Student: A lone phenylalanine sits among the polar residues and prolines of this site on 7,8-dihydroneopterin aldolase from Armatimonadota. The target sequence is: MAIVFVKGLRAFGRHGVTEQERVAGCDLVVDLELLTPDESASTDEIEHTADYGVAARIAQEVIEGTSAATVEWLAGEIGRRVLSQMPQVQQATVSVAKPTPPLPYDLDCVGATVRTAR

The starting 63-residue minibinder is: MTEPARKFLRAREYLAIVLQLNAEGSPAAATPEELDQWIAQYEITERRYLRDLARRARTGEPQ

The two are predicted to dock like this:
């Protein structure tokens, strides 16, 4: 098995538990790890690997095209769409983080990681 | 742009939007507690940004 990844994908969307957060919007950072067959690491064949460009597009579409209360839901929905649209992917691990949350703490980010498997 | 700068500029933008919602009496207006959290995040990111800027000035690191 090989892991194809996307790291640090920035997207902006209108998500949050409170309405003012949904109106203000939020920067989100997405990381993806896609578990793919071992054949992709042993052969140089495009059909045996995951297209990380397609996965990034899916993540961006979910963030820009929905309005969710939680980052957990966003991470799960991205994973579900990745598995639905990319049959070579056996498992998608998706992290969605807020670098600038409306919280009174000095932290790098808050977020959720969701693993979706076939 | 550095990550502290990006976070600070975003927190400033978010706070401005929330303050305007409250000034307009919007249905989306923040409660006093919610507003305090937005203000706190802005102040934290500003402080972190200025500290990073000062550190870079002492070490000669570019932005």
């Amino acid at each position: 098995m090989a892991i194809v990844f996307v790291k640090g994908l920035r997207a902006f969307g209108r998500h949050g538990v409170t309405e003012q957060e949904r109106v203000a919007g939020c920067d989100l950072v997405v990381d993806l790890e896609l578990l793919t067959p071992d054949e992709s690491a042993s052969t140089d064949e495009i059909e045996h690997t995951a297209d990380y460009g397609v996965a990034a597009r899916i993540a961006q579409e979910v963030i820009e095209g929905t309005s969710a209360a939680t980052v957990e839901w966003l991470a799960g929905e991205i994973g579900r769409r990745v598995l639905s649209q990319m049959p070579q992917v056996q498992q998608a691990t998706v992290s969605v983080a807020k670098p600038t949350p409306p919280l009174p703490y000095d932290l790098d980010c808050v977020g959720a990681t969701v693993r979706t498997a076939r | 742009m550095t990550e502290p700068a990006r976070k600070f500029l975003r927190a400033r933008e978010y706070l401005a939007i929330v303050l305007q919602l409250n000034a307009e009496g919007s249905p989306a207006a923040a409660t006093p507690e919610e507003l305090d959290q937005w203000i706190a995040q802005y102040e934290i990111t500003e402080r972190r940004y200025l500290r990073d800027l000062a550190r870079r000035a002492r070490t000669g690191e570019p932005q």

Tutor: Two binder helices and their connecting loop meet the site. All structures and binding outcomes here are computed, not measured. Each round mutates the incumbent, the best binder so far.

Student: Would R10Y change how the binder holds the target?

Tutor: Essentially no, by prediction, so the incumbent stays. In the first helix, the binder's Arg10 lies against target Phe12 and forms a salt bridge with Asp27. Tyrosine loses the bridge but touches both residues, and binder Tyr14 also reaches Phe12. Packing may compensate for charge.

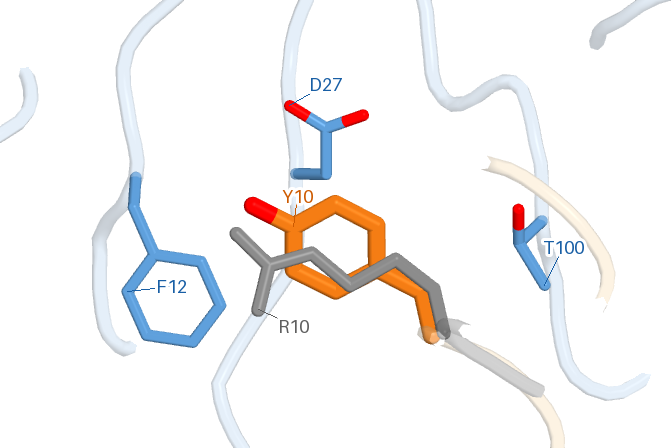
R10Y near target Phe12, Asp27 and Thr100, with the old side chain gray, the new orange and target residues blue. Here and below, any dashes link polar atoms that lie close in one sampled model; the text follows the consensus of the predictions, so the two can differ.

Student: If I skip R48E, do I miss a better binder?

Tutor: No, predicted binding declines. Arg48, in the binder's second helix, pairs with target Asp106 and Asp108 and hydrogen-bonds to the Leu107 backbone. Glutamate makes no lasting contact, probably repelled by those acids.

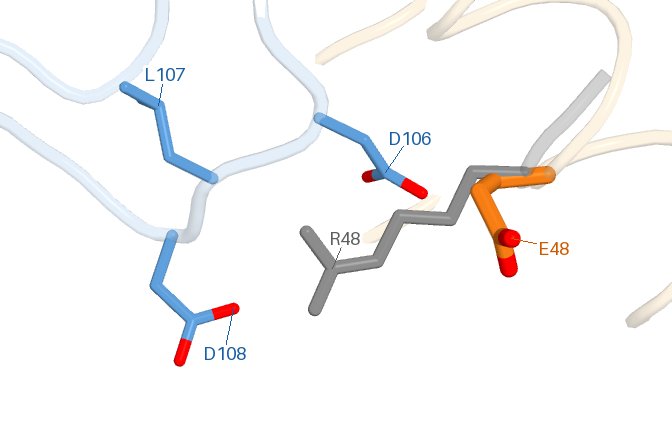
R48E beside target Asp106, Leu107 and Asp108.

Student: How does Q37E/A40L affect the favorability of binding?

Tutor: It goes down in the model. Both second-helix replacements rest against target Pro104, which the binder's Ala40 already contacts and Gln37 only grazes. These contacts don't explain the loss.

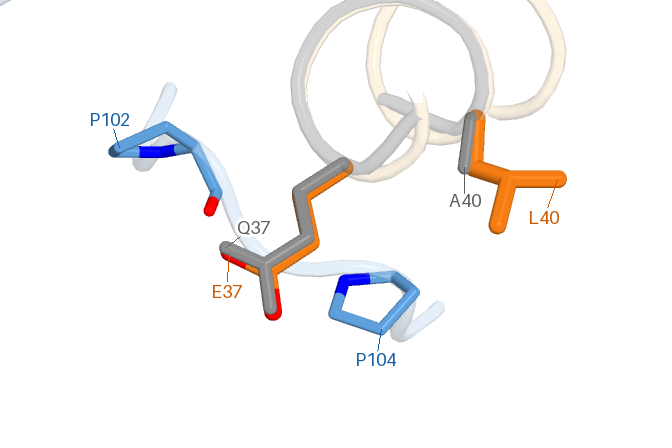
Q37E/A40L with target Pro102 and Pro104.

Student: Is Q41A/I44L a gain or a loss?

Tutor: A predicted loss. The binder's Gln41 contacts target Pro101, whereas alanine touches Pro102. Leucine keeps Ile44's contacts with target Pro104, Tyr105 and Asp106, but binder Lys7 and Arg48 lose their hydrogen bonds to the Leu107 backbone. Either mutation could be disturbing the fit along this loop.

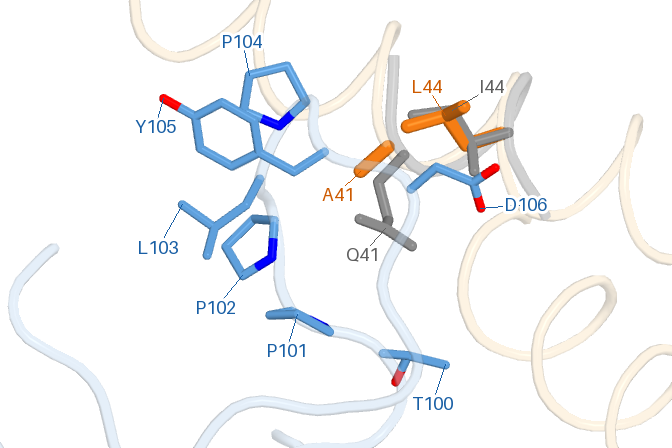
Q41A/I44L along the target loop from Thr100 to Asp106.

Student: Would E3N/L21V bind any differently?

Tutor: Yes, far more weakly by prediction, with no reliable placement. The incumbent's Glu3 pairs with the target's Arg10, and its Leu21 nestles against target Gln20 and Val23. Removing the charge or shortening the hydrophobic side chain could be responsible.

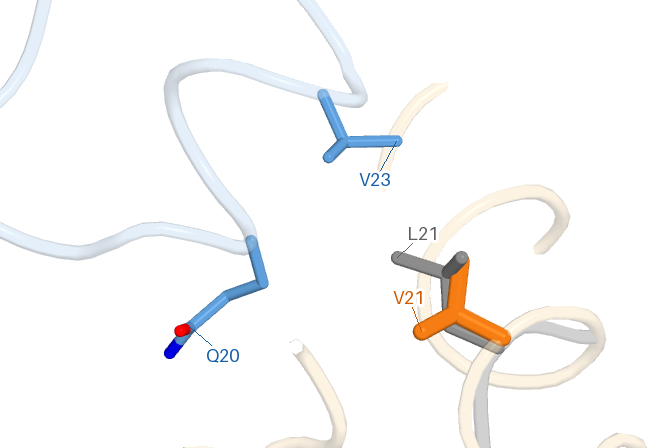
L21V near target Gln20 and Val23.

Student: Would dropping A28F/R48Q mean missing an improvement?

Tutor: No, modelled binding falls sharply. In the binder's loop, Ala28 touches target Glu19; phenylalanine adds Val23 and a backbone hydrogen bond with Gln20. Gln48 trades two salt bridges for a hydrogen bond to target Asp106, which binder Arg51 now pairs with. Lost charge may outweigh the additions, or the ring may strain the loop.

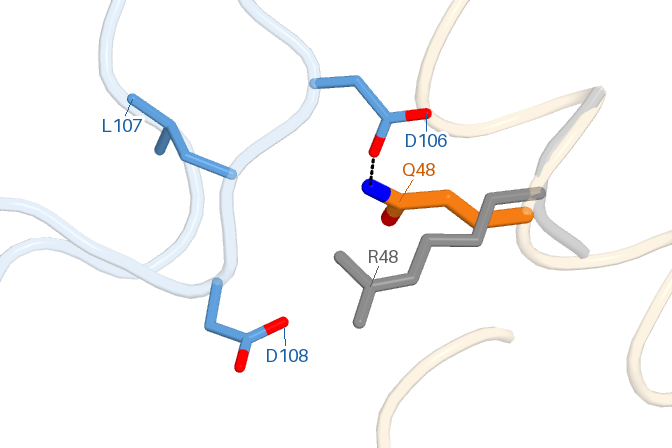
R48Q beside target Asp106, Leu107 and Asp108.

Student: What does R6D do to binding?

Tutor: It becomes less favorable in the prediction. The binder's Arg6 leans on the target's Arg10 despite their like charges. Aspartate hardly reaches it, and binder Glu3 loses its salt bridge there. The long side chain's packing seems to matter more than the repulsion.

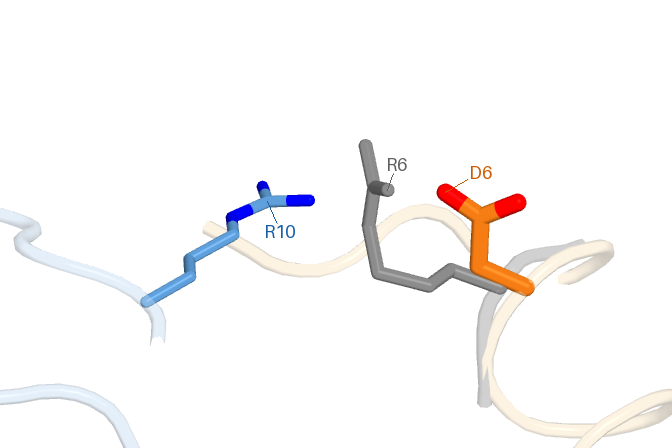
R6D beside the target's Arg10.

Student: Do you see A28Q as a gain or a loss?

Tutor: A large predicted loss, leaving no dependable bound structure. The binder's Ala28 sits against target Glu19, perhaps with little room for more.

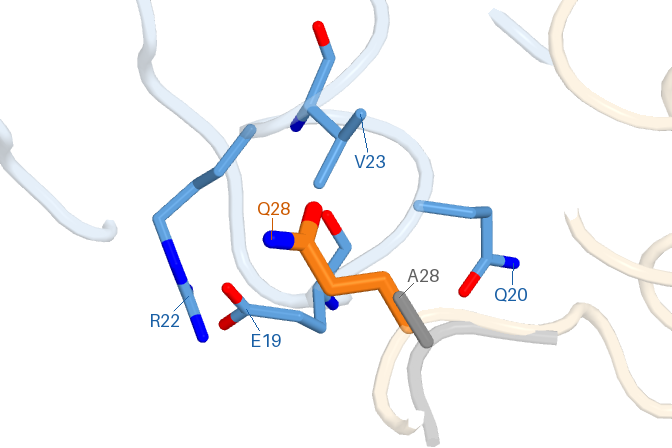
A28Q laid onto the earlier design's pose, near target Glu19, Gln20 and Val23.

Student: Would K7R/A30L alter binding?

Tutor: Yes, it is predicted to be much weaker. The binder's Lys7 hydrogen-bonds to the target backbone at Pro99, Leu107 and Asp108; arginine keeps only the last bond. Leu30 touches target Gln20 as alanine does, but binder Val18 and Trp38 lose that contact. Crowding is plausible, though the mutations aren't separated.

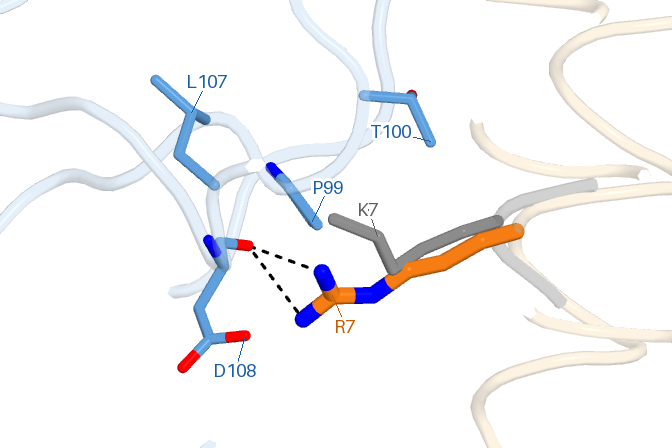
K7R among target Pro99, Thr100, Leu107 and Asp108.

Student: I'm tempted to drop Y14Q. Would I miss a better binder?

Tutor: Yes, it binds better in the model and becomes the incumbent. The binder's Tyr14 lies against target Gly25, Cys26 and Thr100 and hydrogen-bonds to the Asp27 backbone. Glutamine touches Ala24 and hydrogen-bonds to Thr100 and the Gly25 backbone. Binder Lys7 and Arg10 gain contact with Thr100, and Ile17 with Val23, although Arg48 loses its Leu107 bond. The slimmer amide may let the helix settle closer.

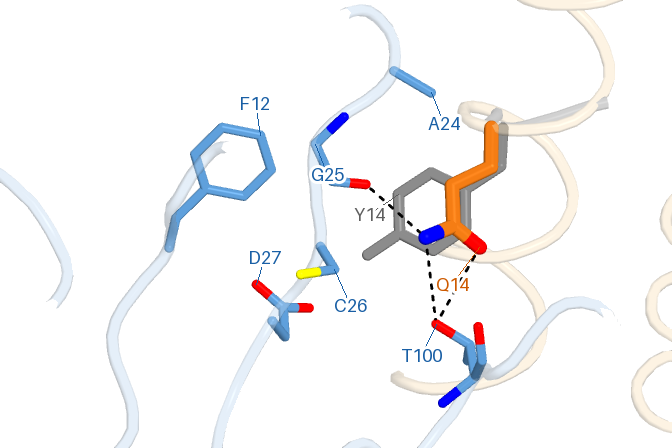
Y14Q among target Ala24, Gly25, Cys26, Asp27 and Thr100.

Student: How does R10S affect binding?

Tutor: Computed favorability drops steeply, and the binder has no convincing placement. Its Arg10 spans target Phe12, Asp27 and Thr100. Since tyrosine is tolerated earlier, serine probably lacks reach more than charge.

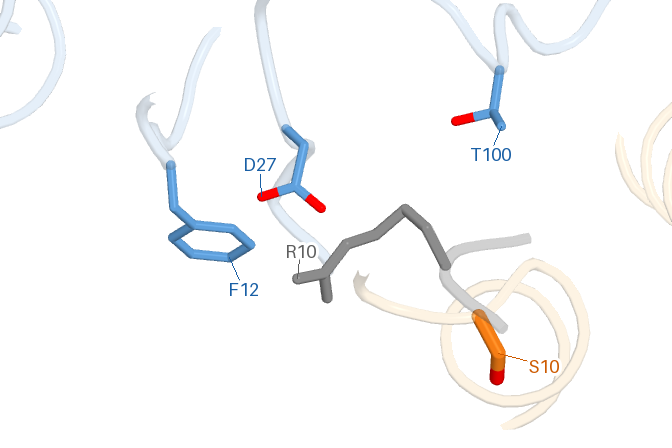
R10S near target Phe12, Asp27 and Thr100.

Student: Gain or loss for L21W/Q41L?

Tutor: A heavy predicted loss, without a trustworthy complex. Tryptophan may overfill Leu21's place by target Gln20 and Val23, while leucine removes Gln41's polar group near target Thr100 and Pro101. Neither can be singled out.

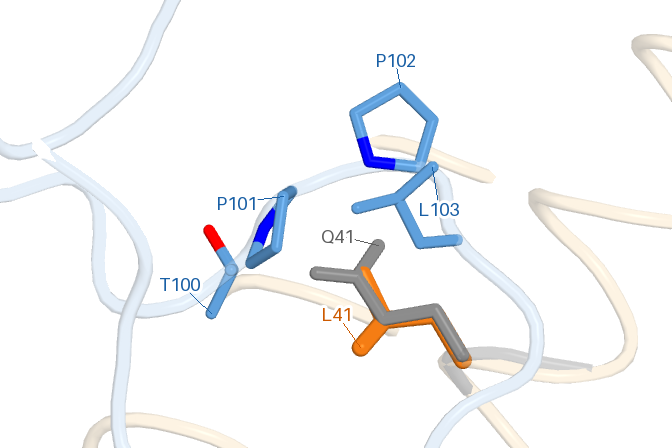
Q41L laid onto the earlier design's pose, beside target Thr100 through Leu103.

Student: Would A29N/Q41E bind differently from the incumbent?

Tutor: Yes, more weakly in the model. Binder position 29 only brushes target Gln20 either way. Glu41 keeps glutamine's contacts with target Thr100 and Pro101, while binder Lys7 loses its Leu107 bond. An acid may be unwelcome near backbone carbonyls, but that cause is uncertain.

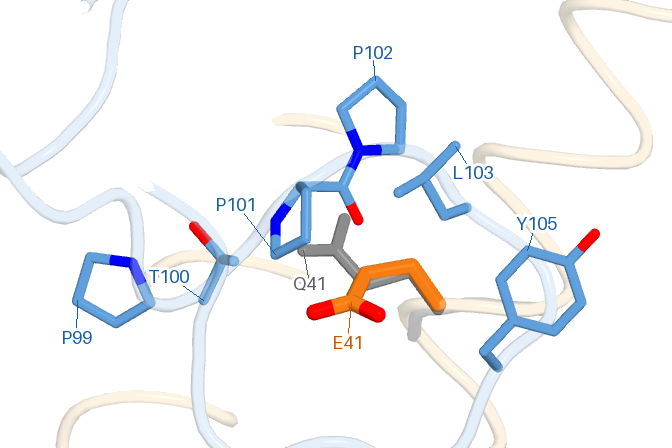
Q41E near target Thr100, Pro101, Leu103 and Tyr105.

Student: If I leave out L21F, do I lose a stronger binder?

Tutor: No, expected binding declines. Phenylalanine keeps leucine's contacts with target Gln20 and Val23 and adds Glu19, but binder Trp38 loses Gln20. With valine and tryptophan also appearing in weaker variants, leucine's shape seems the best fit.

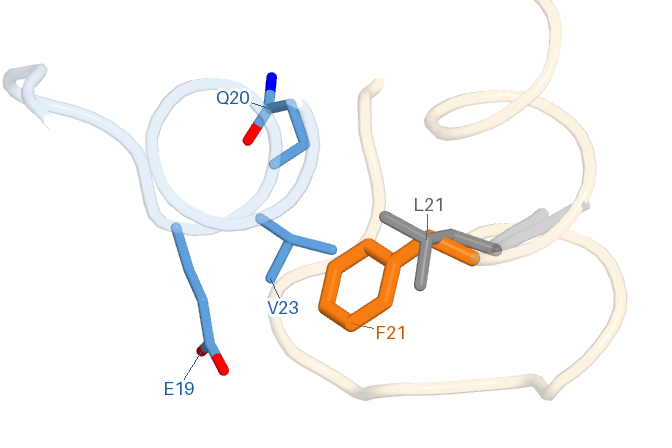
L21F against target Glu19, Gln20 and Val23.

Student: How favorable is binding with K7Y?

Tutor: Essentially unchanged by prediction, so the incumbent stays. Tyrosine keeps lysine's packing on target Pro99 and Thr100 but loses the Leu107 and Asp108 backbone bonds. Binder Arg48 regains its Leu107 bond, perhaps compensating.

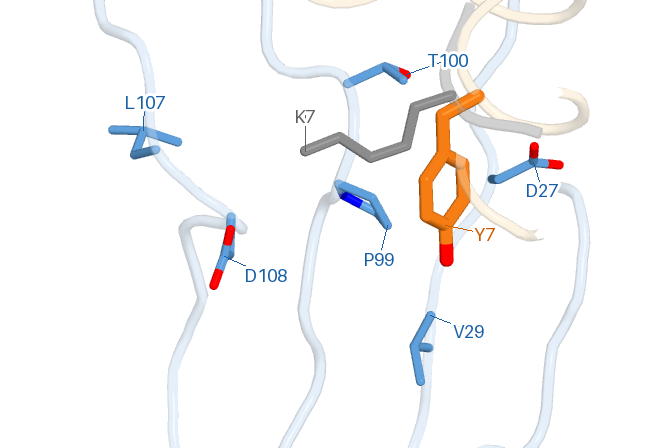
K7Y near target Pro99, Thr100, Leu107 and Asp108.

Student: Is A28D a gain or a loss?

Tutor: A large predicted loss, with no settled binding position. Aspartate would put an acid where alanine touches target Glu19. Neutral glutamine fares very badly too, so size or loop shape probably matters beyond charge.

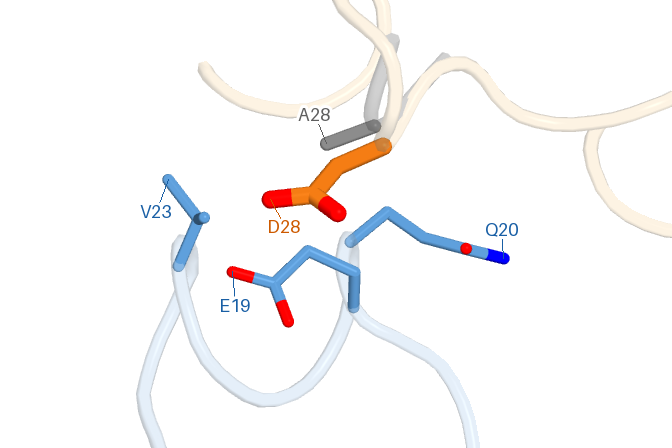
A28D laid onto the earlier design's pose, near target Glu19, Gln20 and Val23.

Student: Would Q41R/E43L make a difference?

Tutor: Yes, predicted binding strengthens, making this the incumbent. Arg41 keeps glutamine's contacts with target Thr100 and Pro101 and adds hydrogen bonds to the backbone of Pro101, Leu103 and Tyr105. Binder Lys7 loses its Leu107 bond and Trp38 its Gln20 contact. Arginine's several donors suit a loop of carbonyls, and position 43 has no steady target contact either way. Arginine is thus the likelier cause, though it isn't tested alone.

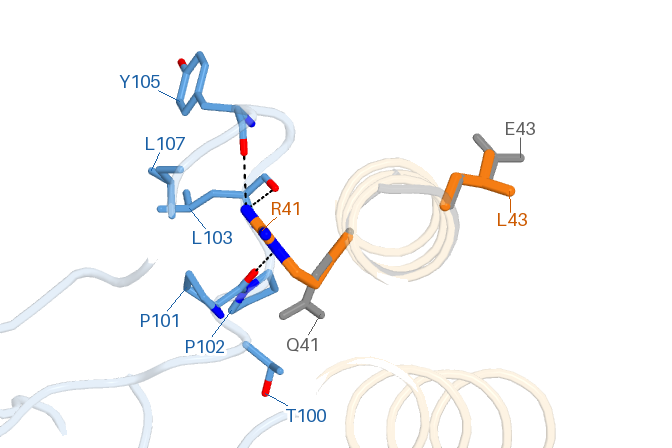
Q41R/E43L beside target Thr100, Pro101, Leu103 and Tyr105.

Student: Would discarding A30S/W38Q cost me a better design?

Tutor: No, computed binding drops sharply. The binder's Trp38 spans target Glu21 and Pro102, whereas glutamine only skims Pro102. Serine loosens Ala30's contact with target Gln20. Binder Gln14 also loses its Thr100 bond, and Ile17 its Val23 contact. Together the mutations seem to remove packing that steadies the interface.

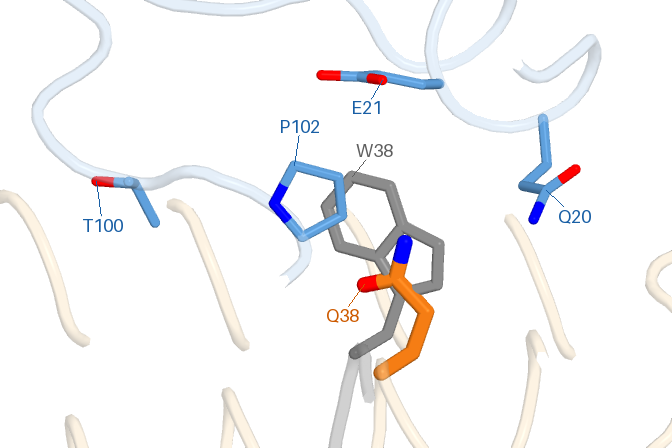
W38Q near target Gln20, Glu21 and Pro102.

Student: How does R10K/A29G affect favorability?

Tutor: It falls a long way in the model. Lysine keeps arginine's salt bridge with target Asp27 but loses Phe12. Glycine, like alanine, hardly meets target Gln20, though binder Ala28 and Trp38 gain contacts there. Losing Phe12 fits the tyrosine and serine results, but glycine could also loosen the loop.

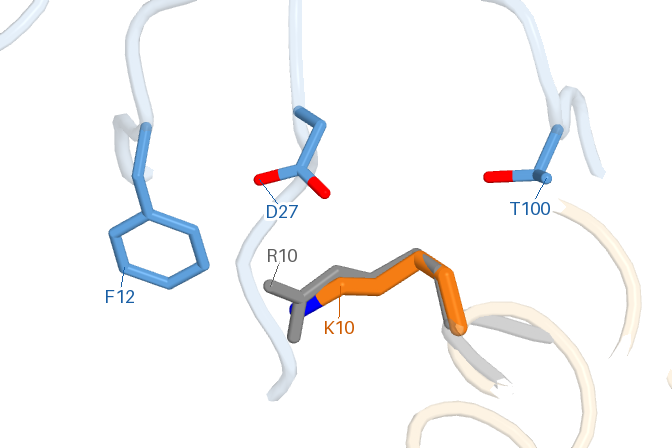
R10K near target Phe12, Asp27 and Thr100.

Student: Which design is best overall?

Tutor: Y14Q/Q41R/E43L, with a confidently modelled interface and far better predicted binding than the start. Its sequence is: MTEPARKFLRAREQLAIVLQLNAEGSPAAATPEELDQWIARYLITERRYLRDLARRARTGEPQ

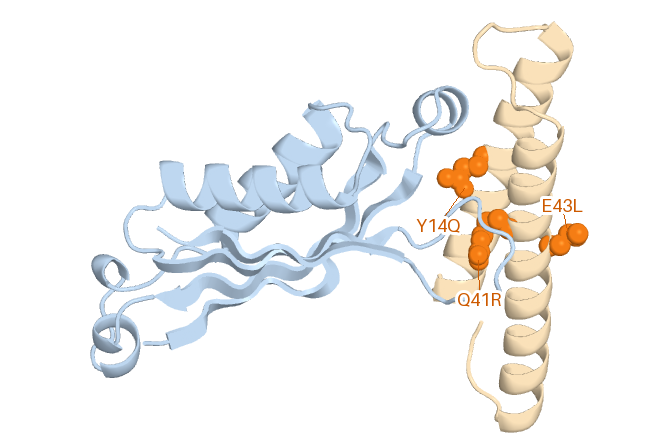
The final complex, target pale blue and binder pale orange, with side chains that differ from the start as orange spheres.

Student: What does this target want from a binder?

Tutor: The predictions favor hydrogen bonding to its Thr100 and exposed backbone, through glutamine at binder position 14 and probably arginine at 41. They favor a side chain at 10 that reaches target Phe12, and Arg48 facing target Asp106 and Asp108. Binder Glu3 and Arg6 engage the target's Arg10, while position 7 accepts lysine or tyrosine against target Pro99.

For packing, they favor retaining binder Leu21, small alanines at 28 and 30, Trp38 and Ile44, though the evidence for the last three comes from paired mutations. They disfavor acids at 6 and 48, a short side chain at 10, aromatics at 21, and anything tried that is larger than alanine at 28.